A nanobody against a helix and loop site on chorismate mutase

The chemical problem at this site is a surface where leucine, isoleucine, methionine and proline lie interspersed with acidic side chains and loop backbone. A binder has to cover nonpolar groups without stranding a charge or a hydrogen-bonding group away from water. The target is chorismate mutase from an Actinomycetota bacterium, and the binder is a 115-residue nanobody. All structures and binding effects here are computed, not measured, and may be mistaken.

Target sequence: MRAIRGAITVTEDTPDEVVSATRLMLEDIIARNDLLPDDMVSLIFTATGDVTSQFPAVAAREMGLLGVPLLCATEIPVPGSLPMCVRVMLHAYMPVDAEVSHSYLREAVRLRDDLVDGGDAGGSANL

Starting nanobody: EVQLVESGGGLVQAGESLRLSCAASGSTLSNVNAGWYRQPPGKQREGVAAILATGLTVYAESVKGRFAISKANAKNTVYLQMNSLRPEDTAVYYCKVLVGFDNYWGQGTQVTVSS

Backbone model:
Amino acid sequence: MRAIRGAITVTEDTPDEVVSATRLMLEDIIARNDLLPDDMVSLIFTATGDVTSQFPAVAAREMGLLGVPLLCATEIPVPGSLPMCVRVMLHAYMPVDAEVSHSYLREAVRLRDDLVDGGDAGGSANL
Amino acid sequence: EVQLVESGGGLVQAGESLRLSCAASGSTLSNVNAGWYRQPPGKQREGVAAILATGLTVYAESVKGRFAISKANAKNTVYLQMNSLRPEDTAVYYCKVLVGFDNYWGQGTQVTVSS
């Protein structure tokens, strides 16, 4: 079993934007990792405190992932952290030799340690 | 009651193509996940392809680039186009749909690929 990380920013706190952004992130994770729905074990979402209009998990329901257990939580409000951000931790069965491909979209690319250059938020321990 | 009927299986030579059909009744397929699974002789059933409610398609690595899943909502039918068939593709093929929280399975159709 492997864990896959995802993060995306929402452009505004509306139900439609929260759901559409979360769907983009989930579709990217599924496509990058060739995930069949029956191999998905759990989806754990977090949203920053400025995202209040809708549960990100609604996107998974609209994608038909009803058989996958879901949980939504509030992100720890660390000062200076990326605002308007939805994250997911996805657990799935994958081949032992498969490489996990994480999904960082829009402004959330700033959280991906292998894309950060120039020393502002470097290192794999950031998120 | 949701019912699924597979068809299109048979005996073919390696390198040939087949198209499987899964006709659904008792529910529409327009907003559900659907998929194809296969059980090779003496092995456990394995996932082959899925089409999500949004239209996103996903494939097992062993069939990627050779198989294509599609859905015709007007015919309430899911298809599996199988190209460049290999002897290891020999299996009973099942369609499955998830309606609400319940999985529904077809009876299966045999595909045999000879070398």

Numbering runs sequentially along each chain and follows no antibody scheme. Each step mutates the template, meaning the best design up to that point, and is compared with it. In the starting model, the binder's CDR2 lies across the target from E27 to P37, its framework Y37 and CDR3 K96 meet the target's D38, and parts of CDR1 and CDR3 reach the target loop around G64.

Step 1 makes L52Y in CDR2 and L98R in CDR3. Binding, given this pair, is predicted to drop sharply. The binder's L52 rests against the target's P37, while L98 only skims the target's G64, L66 and G67. The variant has no reliable placement, so its contacts are unknown. Either the larger ring or a charge beside an uncharged loop could be responsible, and the template stays.

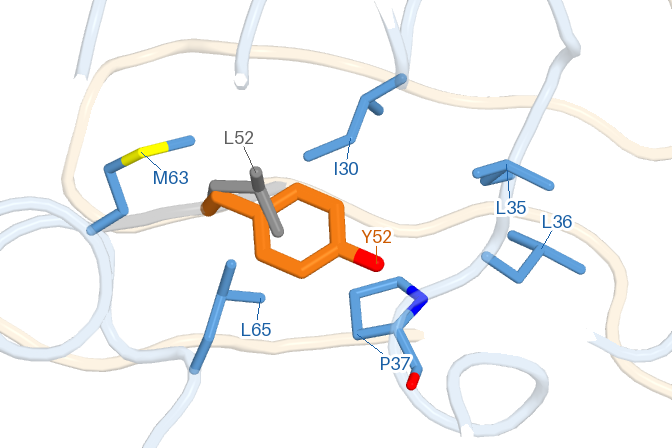
L52Y laid onto the earlier pose near target I30, P37 and M63, with the old side chain gray, the new one orange and target residues blue. The close-ups each come from a single predicted structure, whose polar contacts are dashed; some don't hold up in repeat predictions, and the text doesn't count them.

Step 2 makes A50T in CDR2. Following it, the complex shows greatly impaired binding in the model. The binder's alanine methyl meets the target's P37, and with threonine no dependable pose emerges. A branched, partly polar side chain may not fit so close to the proline ring. A50 stays.

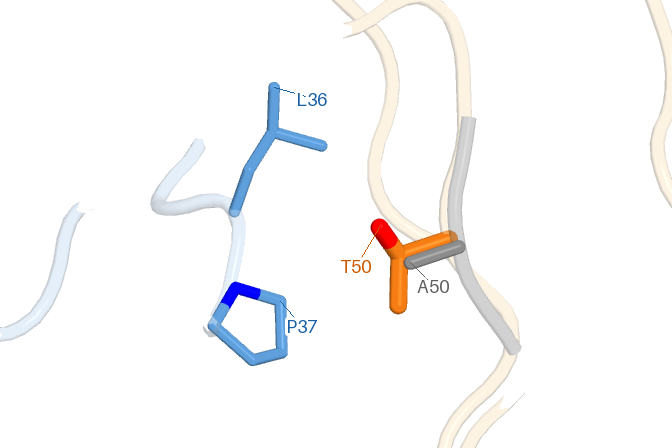
A50T beside target L36 and P37.

Step 3 combines N33R in CDR1 with T54N in CDR2. Per the model, this probably impairs recognition severely. The binder's N33 hydrogen-bonds to the backbone of target G64, and T54 hydrogen-bonds to target E27 while touching M63. Arginine is much longer and charged, and asparagine lacks threonine's methyl. The variant's position is too uncertain to show which matters, and neither is kept.

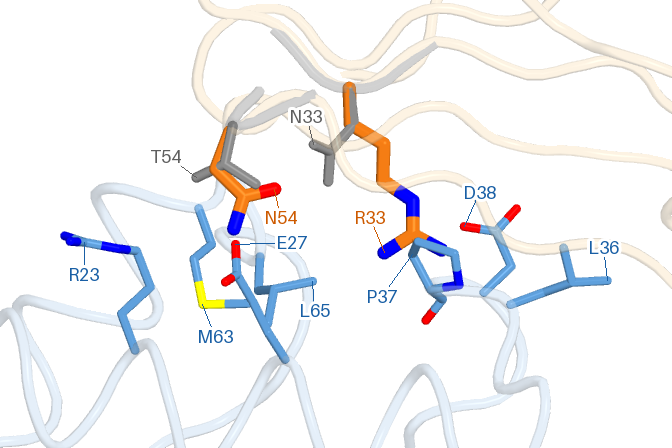
N33R and T54N laid onto the earlier pose among target E27, P37, D38 and M63.

Step 4 makes L56F and V58A, both in CDR2. When they are modeled, the complex is stabilized. F56 covers the target's E27 and I30 as leucine did, presumably with a broader face. A58 gives up valine's close contact with the target's D34, L35 and L36 and only grazes that region. The binder's L52 now reaches target M63, and its E61 replaces K64 in close contact with target D34. The mutations cannot be credited separately, and both enter the template.

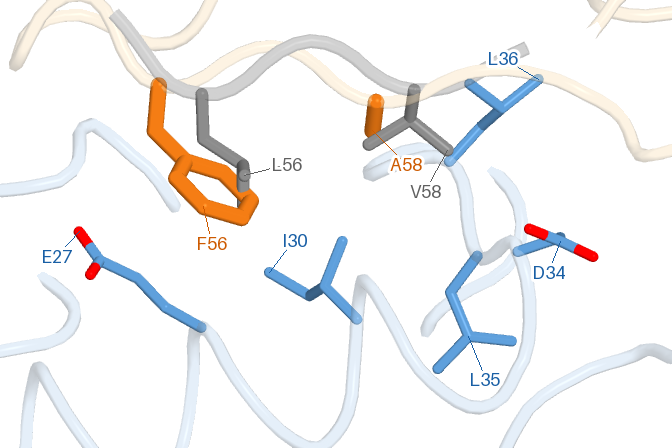
L56F and V58A beside target E27, I30, D34, L35 and L36.

Step 5 makes A50Y and L52T. Upon these mutations, the complex is predicted to form far less readily. Both binder positions contact the target's P37, and L52 also meets M63. No trustworthy pose remains. Tyrosine may crowd the proline, as suspected for threonine at 50, while shortening 52 may uncover nonpolar surface. The pair is dropped.

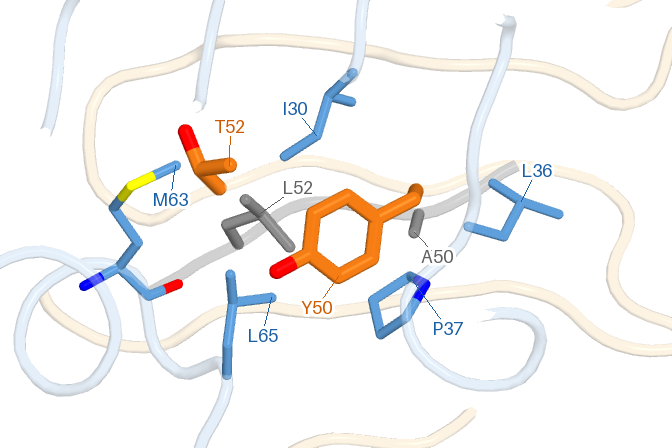
A50Y and L52T near target I30, P37 and M63.

Step 6 pairs L52W with Y59K, also in CDR2. Predicted binding, given these two, falls steeply. The binder's L52 lies against target P37 and M63, whereas Y59 merely brushes target D34 and L36. The model cannot place the variant with confidence. Tryptophan could be too wide for its space, although the lysine is not ruled out. The template is unchanged.

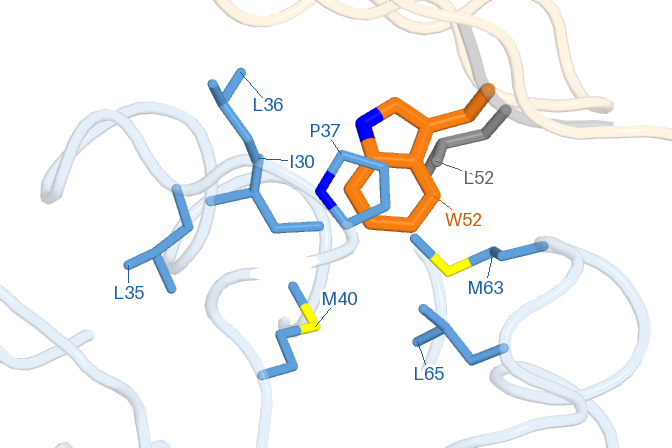
L52W among target I30, P37, M40, M63 and L65.

Step 7 makes F56I alone. Following it, the complex shows much weaker predicted binding. The binder loses the ring that lies over target E27 and I30, and its pose becomes uncertain. Leucine supports a pose here in the starting design, so greasiness alone seems insufficient, and isoleucine's branch next to the backbone may be the wrong shape. F56 stays.

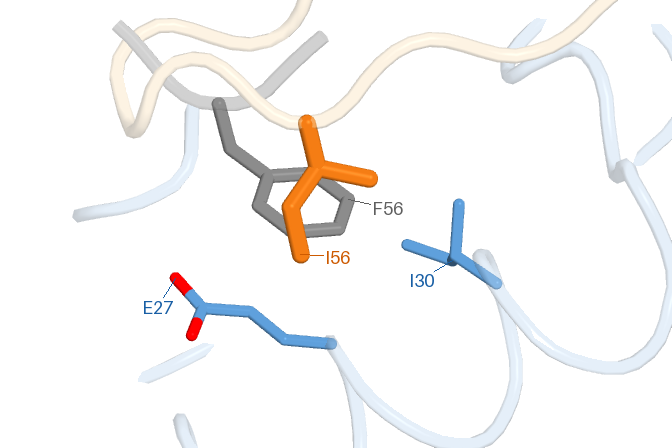
F56I beside target E27 and I30.

Step 8 combines N33L and F56N. Per the model, they probably impair recognition badly. Leucine cannot make the binder's side-chain hydrogen bond to target G64, and asparagine puts a small polar amide where a ring covered target I30. With no credible pose, the two effects cannot be separated, though step 7 shows that a change at 56 can be enough. Neither is kept.

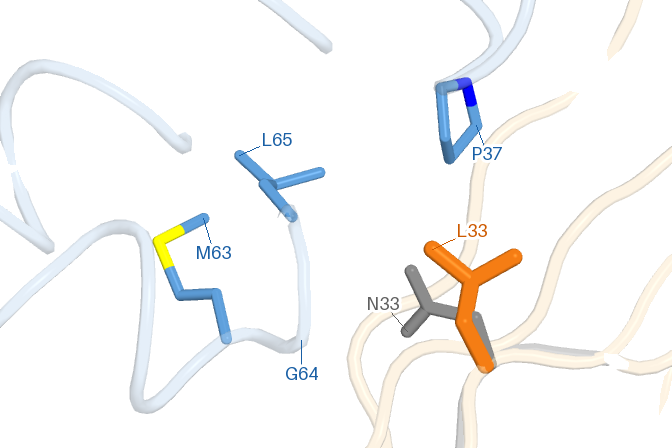
N33L laid onto the earlier pose near target P37, M63, G64 and L65.

Step 9 makes N33Y and T54S. When this pair is modeled, the complex is strongly destabilized and has no well-defined arrangement. A bulky ring replaces the binder's amide at target G64, and serine removes a methyl from the residue lying against target M63. Crowding at one position or lost contact at the other could explain it. The template stands.

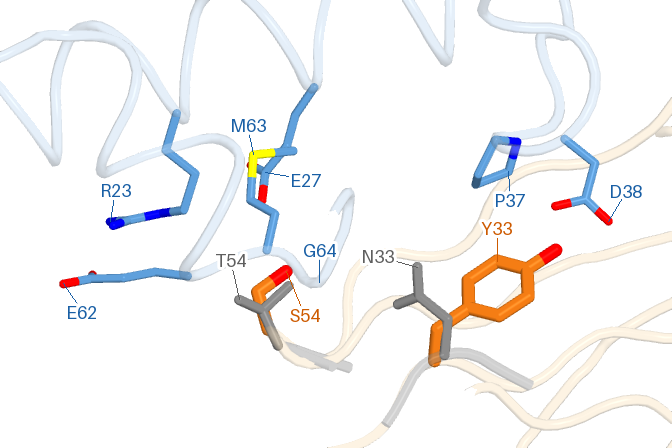
N33Y and T54S among target E27, P37, M63 and G64.

Step 10 makes T54V and Y59E. Upon these changes, the complex is expected to form much less readily. Valine keeps threonine's shape beside target M63 but lacks its hydroxyl, and glutamate brings a negative charge near target D34. Either could be costly, but the variant gives no usable pose to check. Both are discarded.

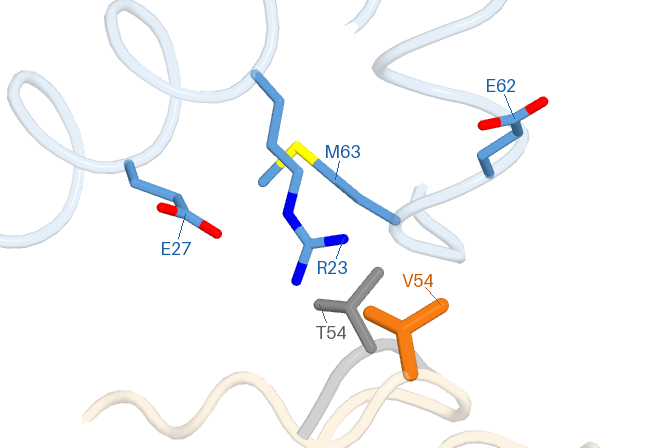
T54V near target R23, E27, E62 and M63.

Step 11 makes Y59F alone. Binding, given this mutation, is predicted to stay about level. Both rings make only glancing contact with the target's D34 and L36, so the binder's hydroxyl appears to contribute little. The template keeps Y59.

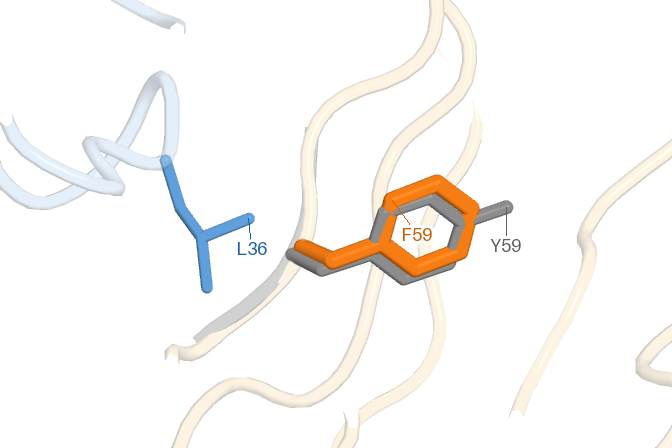
Y59F beside target L36.

Step 12 combines L52Y with Y59M. Following them, the complex shows improved binding in the model. Where the binder's leucine touched target P37 and M63, Y52 meets I30, P37, M40 and L65 and hydrogen-bonds to the backbone of L35. M59 stays peripheral, and the binder's K64 takes over from E61 against target D34. The contacts point to the tyrosine, although it is not isolated. Its different fate in step 1 may reflect L98R or the older template. Both mutations are carried forward.

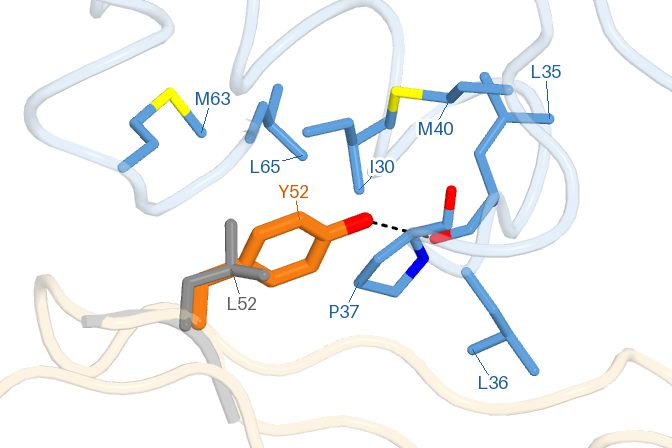
L52Y among target I30, L35, P37, M40 and L65.

Step 13 makes F56Y and, in CDR3, G100Q. Per the model, recognition is probably greatly impaired. The binder's F56 covers target E27 and I30, and G100 hardly reaches target L66. No reliable pose shows what changes. The added hydroxyl may be awkward to accommodate, or glutamine may disturb CDR3. The template is retained.

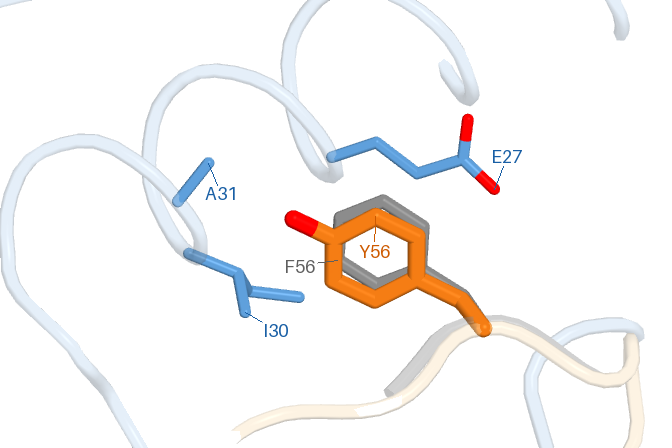
F56Y beside target E27, I30 and A31.

Step 14 makes A53W and T54F in CDR2. When they are modeled, the complex is heavily destabilized. Both original binder residues touch target M63, and A53 forms a backbone-to-backbone hydrogen bond with it. That bond needs the chains close together, which two large rings plausibly prevent, though the variant's placement is unresolved. Neither is adopted.

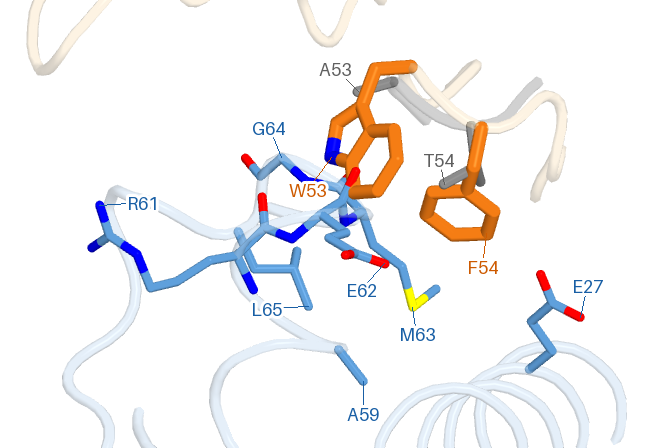
A53W and T54F laid onto the earlier pose near target E27, E62, M63 and G64.

Step 15 makes F56M and K96R. Upon this pair, the complex is predicted to form far less readily, with no settled pose. Methionine trades the binder's rigid ring over target I30 for a flexible chain. Arginine keeps the charge of the salt bridge to target D38 but alters its geometry. The cause could be either, and the template stays.

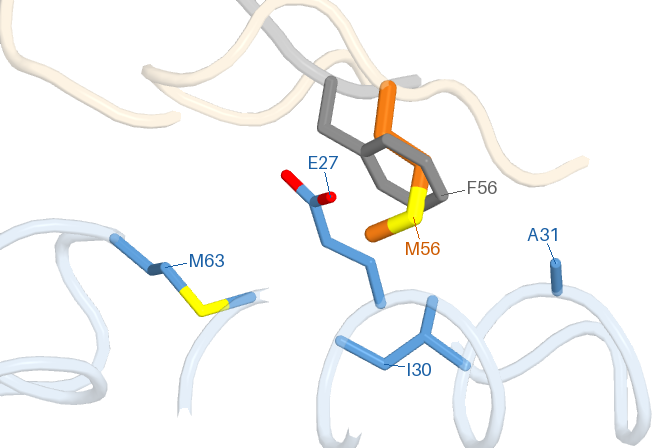
F56M near target E27, I30, A31 and M63.

Step 16 combines N33R and L98R. Binding, given both, is predicted to drop sharply. The binder's N33 bonds to target G64, and L98 lightly contacts target G64 and G67. Two long cations may be hard to house against this uncharged loop. That would agree with steps 1 and 3, but the pose is uncertain and neither arginine is tested alone. Both are set aside.

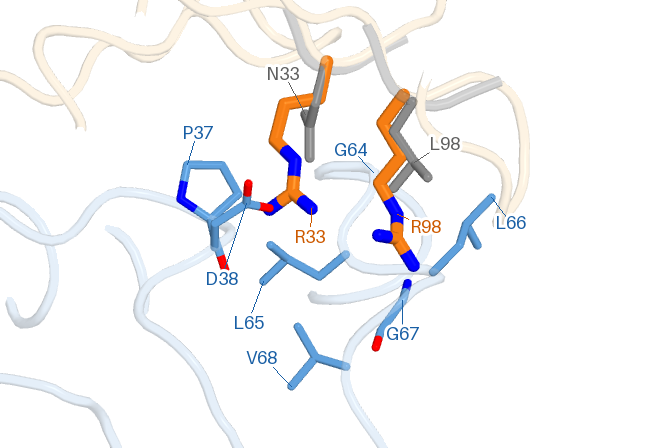
N33R and L98R laid onto the earlier pose near target D38, G64, L66 and G67.

Step 17 makes N33L alone. Following it, the complex shows greatly improved predicted binding. L33 gives up the hydrogen bond to target G64 but keeps touching that residue and adds P37, suggesting that nonpolar cover is worth more here. The binder's Y52 gains target M63 while losing M40 and its bond to L35. Binder L98 settles against target L66, and E61 again displaces K64 from close packing with target D34. The loss in step 8 thus probably reflects F56N, though that template also lacked Y52. L33 joins the template.

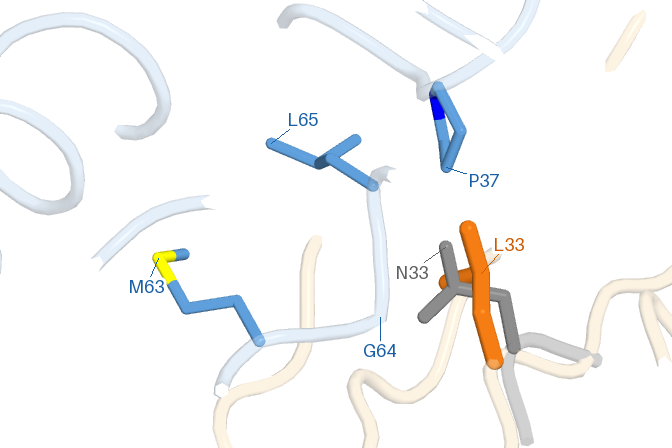
N33L beside target P37, M63, G64 and L65.

Step 18 makes G100L. Per the model, this probably leaves recognition intact. Like glycine, the binder's leucine scarcely contacts target L66, so its extra bulk appears to cover little. This tolerance shifts suspicion in step 13 toward F56Y without settling the matter. The template keeps G100.

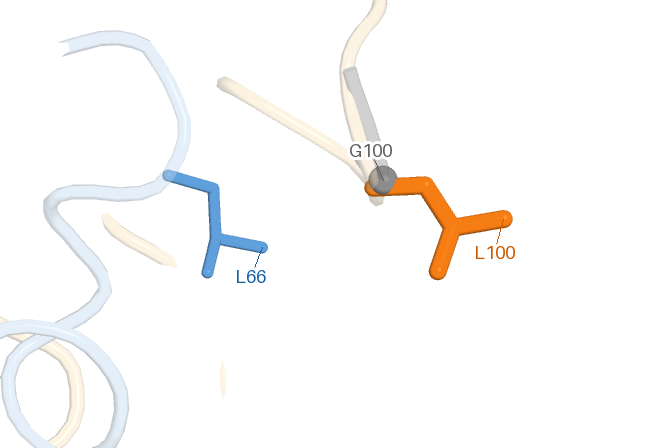
G100L beside target L66.

The best design overall is the template from step 17, carrying N33L, L52Y, L56F, V58A and Y59M. It is predicted to bind far better than the start, with a confidently modeled interface.

Final sequence: EVQLVESGGGLVQAGESLRLSCAASGSTLSNVLAGWYRQPPGKQREGVAAIYATGFTAMAESVKGRFAISKANAKNTVYLQMNSLRPEDTAVYYCKVLVGFDNYWGQGTQVTVSS

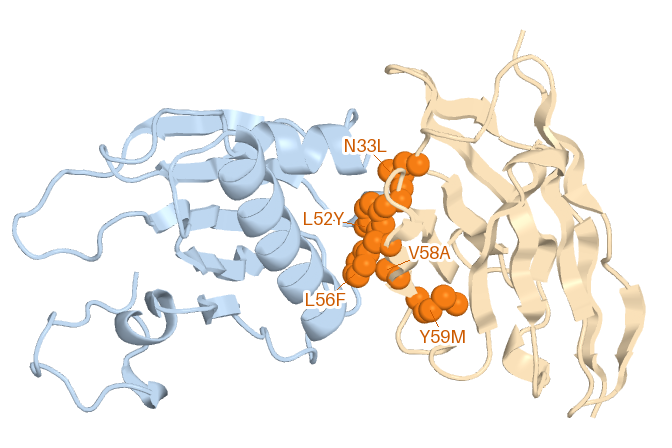
The whole final complex, with the target pale blue, the binder pale orange and side chains that differ from the start as orange spheres.

The predictions favor well-fitted nonpolar cover over the target's I30, P37, M63 and L65. On the binder, that means leucine at 33 against P37 and G64, tyrosine at 52 across all four residues, and phenylalanine at 56 over E27 and I30, accompanied by alanine at 58. Small residues appear to suit the closest approaches, with A50 at the target's P37, and A53 and T54 at its M63, where A53 supplies a backbone hydrogen bond. The binder's L98 and F101 cover target L66.

The favored design meets the target's D38 with a hydrogen bond from Y37 and a salt bridge from K96. Its K64 forms a salt bridge with target D34, although its E61 leaves a like charge close by. Binder positions 59 and 100 are peripheral and accept the nonpolar replacements tried.

The predictions argue most directly against threonine at 50 and isoleucine at 56. Evidence from paired mutations also cautions against arginine at 33 or 98, tryptophan at 52, large rings at 33, 50, 53 or 54, charge at 59, and other replacements for T54, F56 or K96. Those warnings are less certain, since a mutation that fares badly in one combination can belong to a better design in another.